# Tuning a nanobody against a tRNA methyltransferase

The target is tRNA (carboxymethyluridine(34)-5-O)-methyltransferase from Schizosaccharomyces pombe.

Target sequence: MEIEYENEYVHQVYDKIATHFSDTRYKPWPVVEKFLKSLPLGSVGVDIGCGNGKYQKVNPNVYMIGSDRCVKLVKIASNLGPMVISDGLHVPHPSNRFDFALSIAVIHHFSNENRRLQAVQEVLRPLVKGGKALFFVWALEQKNSRRGFSEDGPQDVYVPWILKRQYEYPNAKPEELKGHDPAENIAYQRYYHLFRKGELNELVETAGGSILEHGYDRDNWWVIAEKN

Starting nanobody, numbered sequentially along its chain: EVQLVESGGRLVRTGGSLRLSCAASGFTFSDAIMGWFRQAPGKEREVVAAIFDSGNITWHADFVKGRFTISRDNAKNTVYLQMNSLKPEDTAVYYCAARVPGDDGGPPMYWGQGTQVTVSS

The two are predicted to dock like this:
Amino acid sequence: MEIEYENEYVHQVYDKIATHFSDTRYKPWPVVEKFLKSLPLGSVGVDIGCGNGKYQKVNPNVYMIGSDRCVKLVKIASNLGPMVISDGLHVPHPSNRFDFALSIAVIHHFSNENRRLQAVQEVLRPLVKGGKALFFVWALEQKNSRRGFSEDGPQDVYVPWILKRQYEYPNAKPEELKGHDPAENIAYQRYYHLFRKGELNELVETAGGSILEHGYDRDNWWVIAEKN
Amino acid sequence: EVQLVESGGRLVRTGGSLRLSCAASGFTFSDAIMGWFRQAPGKEREVVAAIFDSGNITWHADFVKGRFTISRDNAKNTVYLQMNSLKPEDTAVYYCAARVPGDDGGPPMYWGQGTQVTVSS
Repeated sequence: MEIEYENEYVHQVYDKIATHFSDTRYKPWPVVEKFLKSLPLGSVGVDIGCGNGKYQKVNPNVYMIGSDRCVKLVKIASNLGPMVISDGLHVPHPSNRFDFALSIAVIHHFSNENRRLQAVQEVLRPLVKGGKALFFVWALEQKNSRRGFSEDGPQDVYVPWILKRQYEYPNAKPEELKGHDPAENIAYQRYYHLFRKGELNELVETAGGSILEHGYDRDNWWVIAEKN
Repeated sequence: EVQLVESGGRLVRTGGSLRLSCAASGFTFSDAIMGWFRQAPGKEREVVAAIFDSGNITWHADFVKGRFTISRDNAKNTVYLQMNSLKPEDTAVYYCAARVPGDDGGPPMYWGQGTQVTVSS
């Protein structure tokens, strides 16, 4: 069952790594920053799969509601702005109400093409006609990948997260962690679908979006789409 | 006809408090996202706060740092801005705004006439 698969290799993993993940995710991608800063004053939007909320403060002249399935990430993010806990396939927002949406590093975690389509559709659904969404996913075609990803490899992969011991034992004193061999750190496997060139564009078009801009940035494909 | 009528702007001293009101008519108030904006002379208009239709979700600009609170009363079709610990930098015309769902496209943005807030040293 795809839901059970994603629960084991995505959601439960993020529950365990949330604080470590949040501490390493603080700098906005330039394309996301540019998108947000280009929005008209008073634009209203959503950040679906917002993680720790790092985009919440990028443009102080827009309203943005974050959502994530991971309760621990939402708790961190709620210090930055309004947040809800939600499944990316069932976002608790009405249709046709928002000017913009972000889906940054989210869609690649859905386990099959139908669920990825549903996820893109759910990003577009809350938008008004002509509203804009920015999608950002890991590319299959990675230049100088430290993990060996390339266009000749499989699209469906497991990507390890090596949890540092301080995050496994958050109440431990530094002396209690002394002498720890980093090779003994717990490795959690996260499921990723690595997108081939053009695949995100096709998915967005099938979901009812029109491509306004697209590109490649540091091993990621991105698309800015308009809702039809 | 959509109307947004702000009231409550006046001269106050630094550290003082003020409550702005905005009475709305001509649309289904409970469907609208309501906001407060401000514009000082020679500056661009900026977002102060917003409140969603249910009242459960609010947004406040960082420069108010918990000093301002937006609220709404759907029974009275009114949105409020409670302004505490006022500073001279808060001197501006304050505008009420409504983002209302529309049938023919994206939701229109409607603006009030504004109410002057002046904070003296």

Every structure and binding effect described here is a computational prediction, not a measurement.

## 1. Arg99 to His, Gly106 to Thr

Would a binder with Arg99 to His and Gly106 to Thr be preferred over the starting design? Yes, it is predicted to bind better, and it becomes the parent sequence.

These CDR3 replacements yield a credible binding position where there was none. His99 rests against target Val44 and hydrogen-bonds to target Arg97 and Asp99, while Thr106 only grazes target Val128 and Lys129. Histidine's compact, polar ring plausibly suits this mixed surface, though neither replacement is tested alone.

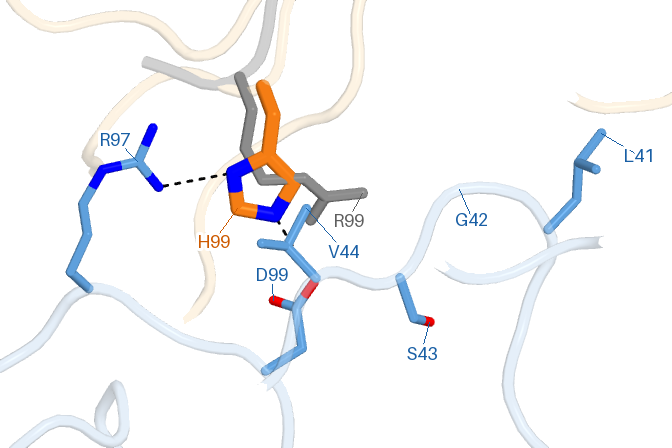
Arg99 to His, with the old side chain gray, the new one orange, and target residues including Val44, Arg97 and Asp99 blue. These views use one predicted model apiece and draw its polar contacts as dashes; the text counts only contacts that most of the models share.

## 2. Asn56 to Asp, Met109 to Glu

Weaker or stronger: the binder with Asn56 to Asp and Met109 to Glu? Far weaker in the prediction, with no reliable placement, so the parent sequence stays.

In the parent, CDR2's Asn56 makes no lasting contact, while CDR3's Met109 lies against target Gly42. Burying a charge there could be costly.

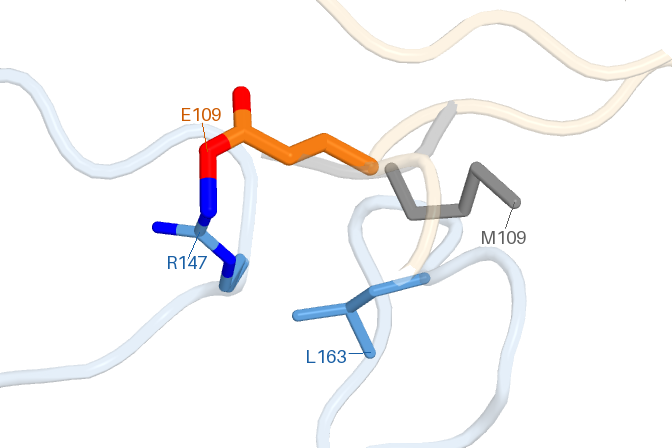
Met109 to Glu near target Arg147 and Leu163, with the parent overlaid on the variant's pose.

## 3. Ile33 to Asp, Gly105 to Glu

How does the variant with Ile33 to Asp and Gly105 to Glu compare in affinity? It is predicted to fall far short of the parent sequence and is dropped.

The parent's Ile33, in CDR1, leans on target Val44 and Arg97, and its Gly105 brushes target Val128 and Lys129. The variant no longer docks convincingly, perhaps through losing nonpolar contact or loop flexibility.

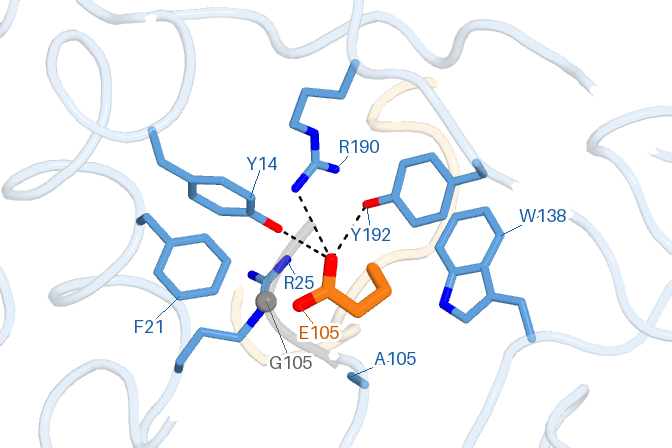
Gly105 to Glu near target Tyr14, Arg25 and Trp138, with the parent overlaid on the variant's pose.

## 4. Ala32 to Asp, Thr106 to Tyr

Would Ala32 to Asp with Thr106 to Tyr be a step backward? Yes, predicted binding worsens sharply, and neither is kept.

The parent's Ala32 lightly touches target Arg97, and its Thr106 skims target Val128 and Lys129. Such faint contacts do not explain why the variant lacks a dependable binding position.

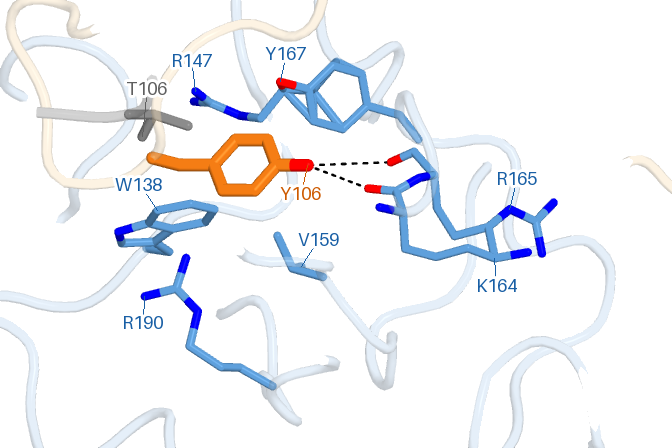
Thr106 to Tyr near target Trp138, Arg147 and Tyr167, with the parent overlaid on the variant's pose.

## 5. Pro107 to Ala, Pro108 to Lys

How does the variant with Pro107 to Ala and Pro108 to Lys bind? Much more tightly, by prediction, making it the new parent sequence.

Pro107 sits against target Val128, whereas Ala107 only brushes that residue and target Arg97. Binder position 108 has no steady contact before or after. The contacts do not explain the gain; removing two rigid prolines may let CDR3 settle more comfortably.

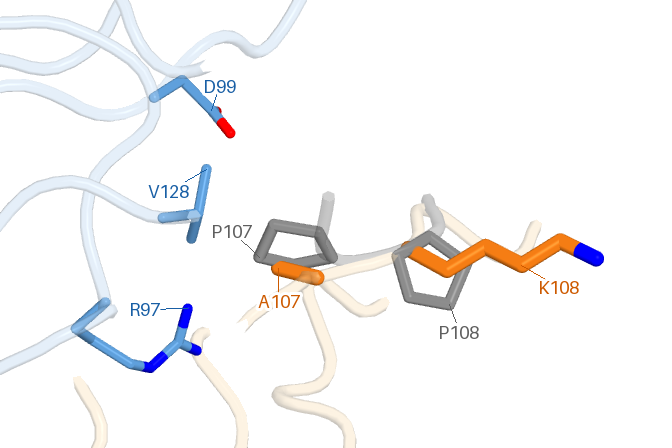
Pro107 to Ala and Pro108 to Lys beside target Arg97, Asp99 and Val128.

## 6. Phe52 to Leu, Asp103 to Pro

Where does the variant with Phe52 to Leu and Asp103 to Pro stand? About level in predicted binding, so the parent sequence remains.

In CDR2, Phe52 reaches target Val44 and Ile65; the smaller leucine keeps only Ile65. Binder position 103 stays unengaged. Target Arg97 loses its hydrogen bonds to binder His99 but gains a salt bridge with binder Asp53, possibly an even trade.

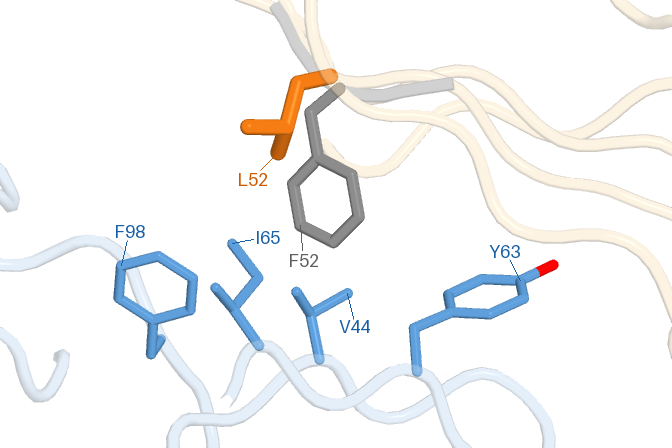
Phe52 to Leu among target Val44, Tyr63, Ile65 and Phe98.

## 7. Ser54 to Asp, Gly55 to Glu

Would the variant with Ser54 to Asp and Gly55 to Glu be preferred? Yes, it is predicted to bind slightly better and becomes the parent sequence.

Neither CDR2 position steadily contacts the target, before or after. Binder Phe52 gains contact with target Tyr63, while binder Ile33 loses target Val44, so the small benefit may be indirect.

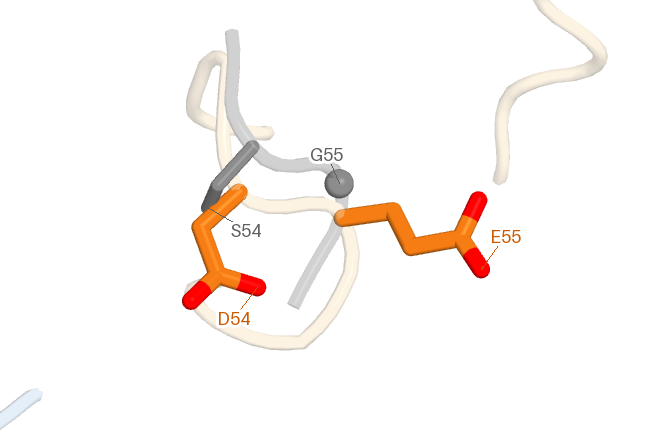
Ser54 to Asp and Gly55 to Glu, with no target residue close enough to draw.

## 8. Phe52 to Leu, Met109 to Leu

Weaker or stronger: the binder with Phe52 to Leu and Met109 to Leu? Weaker, as modelled, so both are discarded.

Leu52 keeps target Tyr63 and Ile65 but loses Val44. Leu109 only grazes target Leu41 and Gly42, whereas methionine fits snugly against that glycine. Since Leu52 is tolerated in variant 6, suspicion falls on position 109, where a branched side chain may fit less well.

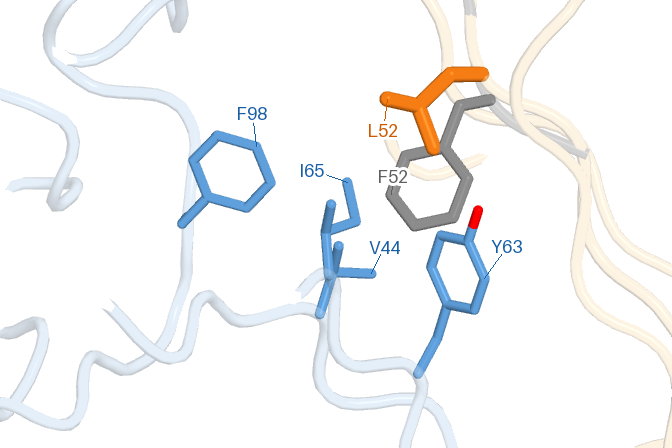
Phe52 to Leu beside target Val44, Tyr63, Ile65 and Phe98.

## 9. Trp59 to Tyr, Pro101 to Tyr

How does affinity compare after Trp59 to Tyr and Pro101 to Tyr? It is predicted to match the parent sequence closely, and the parent stays.

In CDR2, Tyr59 keeps tryptophan's contact with target Tyr63, loses target Pro82 and hydrogen-bonds to the backbone of target Pro60. Tyr101 retains proline's contact with target Arg97, bonds to its backbone and reaches target Val128. Binder Asp31 and Ile33 let go of that arginine, perhaps cancelling the gains.

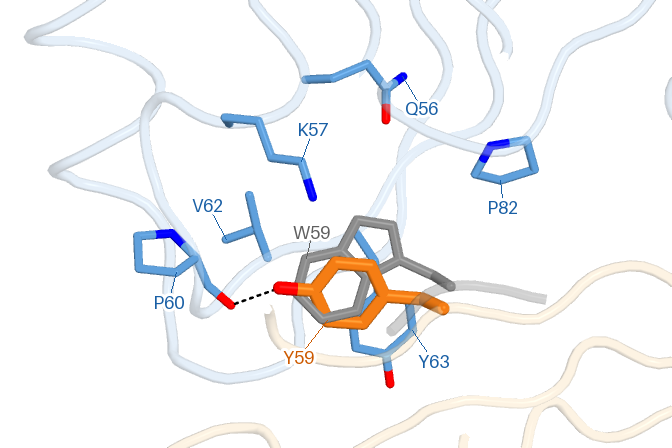
Trp59 to Tyr near target Pro60, Tyr63 and Pro82.

## 10. Asp31 to Glu, Ile33 to Leu

Would Asp31 to Glu with Ile33 to Leu be a step backward? Yes, computed binding worsens, and the parent sequence stands.

Asp31's backbone hydrogen bond to target Arg97 fades to a light touch with glutamate. Leu33 leaves that arginine for target Val44 and Tyr63. Even these conservative replacements appear to loosen CDR1's hold, despite new framework contacts.

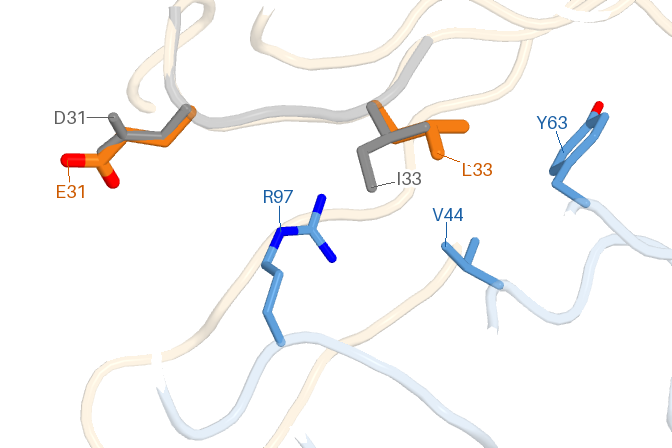
Asp31 to Glu and Ile33 to Leu with target Val44, Tyr63 and Arg97.

## 11. Trp59 to Val, Val100 to Thr

How does the variant with Trp59 to Val and Val100 to Thr bind? Much as the parent sequence does, by prediction, and it is not adopted.

Val59 still meets target Tyr63 and Pro82, suggesting that a large ring is unnecessary here. Thr100, like the valine before it, only skims target Arg97.

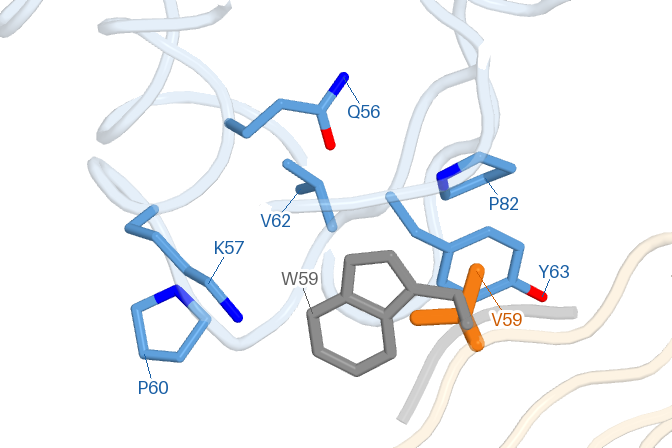
Trp59 to Val near target Lys57, Tyr63 and Pro82.

## 12. His99 to Arg, Thr106 to Ser

Where does the variant with His99 to Arg and Thr106 to Ser stand? Behind the parent sequence in predicted binding, so it is set aside.

Arg99 forms a salt bridge with target Asp99 but brings positive charge close to target Arg97, one of histidine's hydrogen-bond partners. It does bond to that residue's backbone, yet binder Ile33 and Pro101 lose their contacts there, so repulsion may outweigh the bridge. Ser106 gives up only a faint touch on target Lys129.

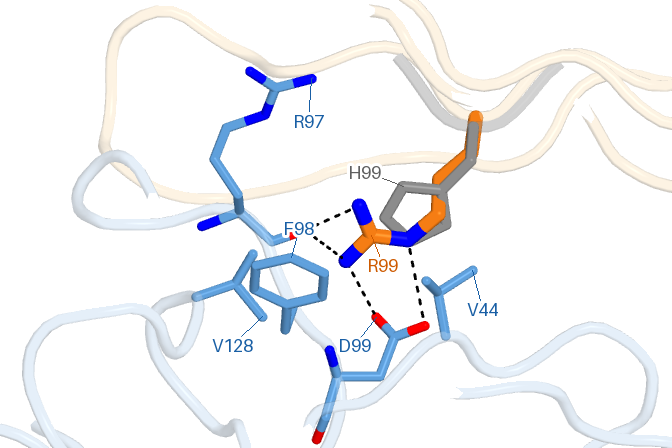
His99 to Arg among target Val44, Arg97, Phe98 and Asp99.

## 13. Gly102 to Gln, Thr106 to Ser

Would the variant with Gly102 to Gln and Thr106 to Ser be preferred? No; neither it nor the parent sequence is predicted to bind better, so the parent stays.

Binder position 102 has no lasting contact either way, and Ser106 brushes target Val128 and Lys129 just as threonine does.

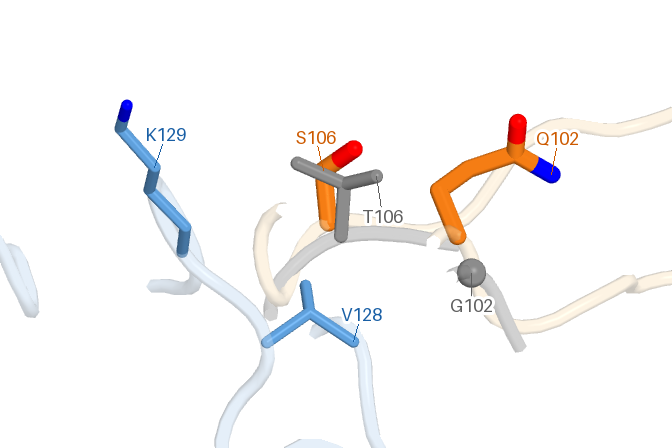
Gly102 to Gln and Thr106 to Ser with target Val128 and Lys129.

## 14. Pro101 to Leu, Thr106 to Ser

Weaker or stronger: the binder with Pro101 to Leu and Thr106 to Ser? Neither, as computed, leaving the parent sequence unchanged.

Leu101 trades proline's contact with target Arg97 for light touches on target Asn96 and Val128, while Ser106 keeps threonine's faint contacts. Serine again seems tolerated, which points toward Arg99 as the trouble in variant 12.

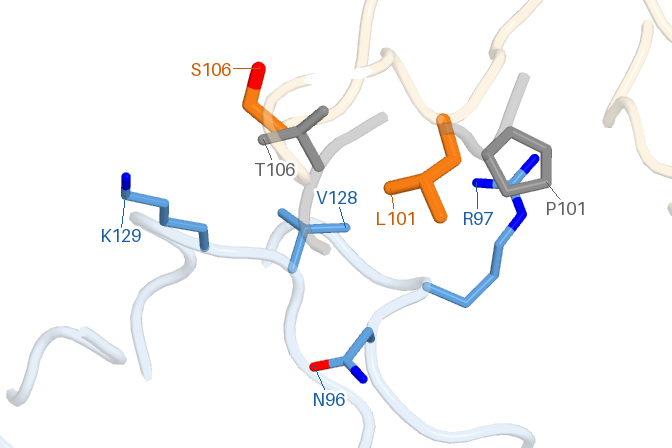
Pro101 to Leu and Thr106 to Ser near target Asn96, Arg97, Val128 and Lys129.

## 15. Trp59 to Met, His99 to Trp

How does the variant with Trp59 to Met and His99 to Trp compare in affinity? It is predicted to fall short of the parent sequence and is dropped.

Met59 keeps target Tyr63 and Pro82 and adds Met64 and Ile65. Trp99 spreads onto target Phe98 and Val128 and still bonds to target Asp99, but loses histidine's hydrogen bonds to target Arg97. Binder Ile33 and Pro101 also lose that arginine. As position 59 tolerates other replacements, bulk at 99 is the likelier cause.

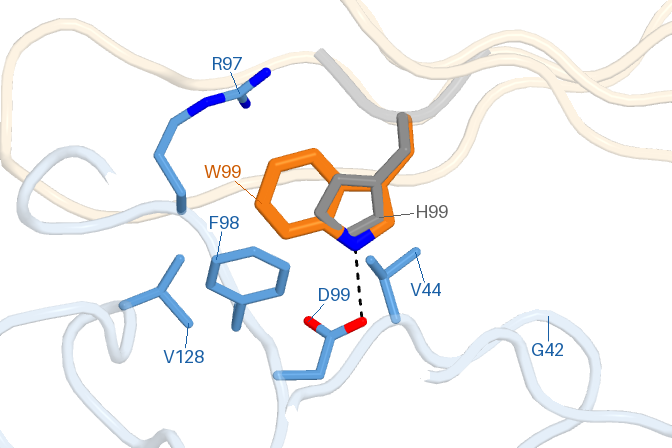
His99 to Trp among target Val44, Arg97, Phe98, Asp99 and Val128.

## What this target wants from a binder

The best design overall is variant 7, predicted to bind far better than the start. It carries Ser54 to Asp, Gly55 to Glu, Arg99 to His, Gly106 to Thr, Pro107 to Ala and Pro108 to Lys.

Final sequence: EVQLVESGGRLVRTGGSLRLSCAASGFTFSDAIMGWFRQAPGKEREVVAAIFDDENITWHADFVKGRFTISRDNAKNTVYLQMNSLKPEDTAVYYCAAHVPGDDGTAKMYWGQGTQVTVSS

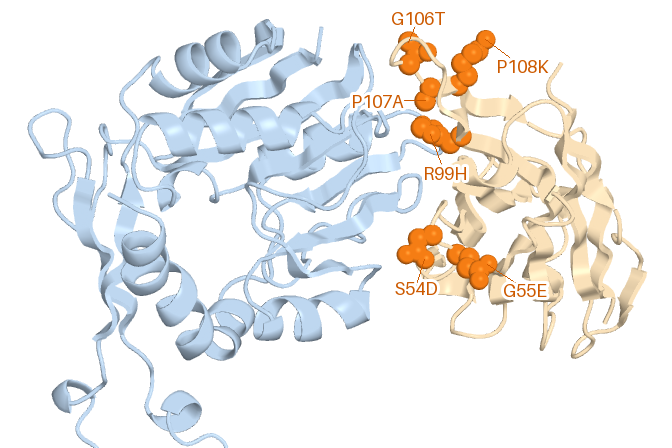
The final complex, with the target pale blue, the binder pale orange and side chains that differ from the start as orange spheres.

Because replacements come in pairs, single-position preferences are inferences. The predictions favor a compact hydrogen-bonding histidine at binder position 99, linking target Arg97 and Asp99, with binder Asp31 and Ile33 also holding that arginine.

They also favor nonpolar cover. Binder Val47, Ala50, Phe52, Ile57 and Trp59 together span target Val44, Tyr63, Ile65 and Pro82, while binder Phe37, Met109 and Trp111 cover target Leu41 and Gly42. Binder Asp62 adds a salt bridge to target Lys57, and binder Asp104 and Gly105 make backbone hydrogen bonds to target Lys129.

Binder positions 59 and 101 accept varied side chains, and a small threonine or serine suits 106. The predictions argue against the proline pair at 107 and 108, arginine or tryptophan at 99, and acids or leucine at 33 or 109. Additional contacts alone do not ensure better predicted binding.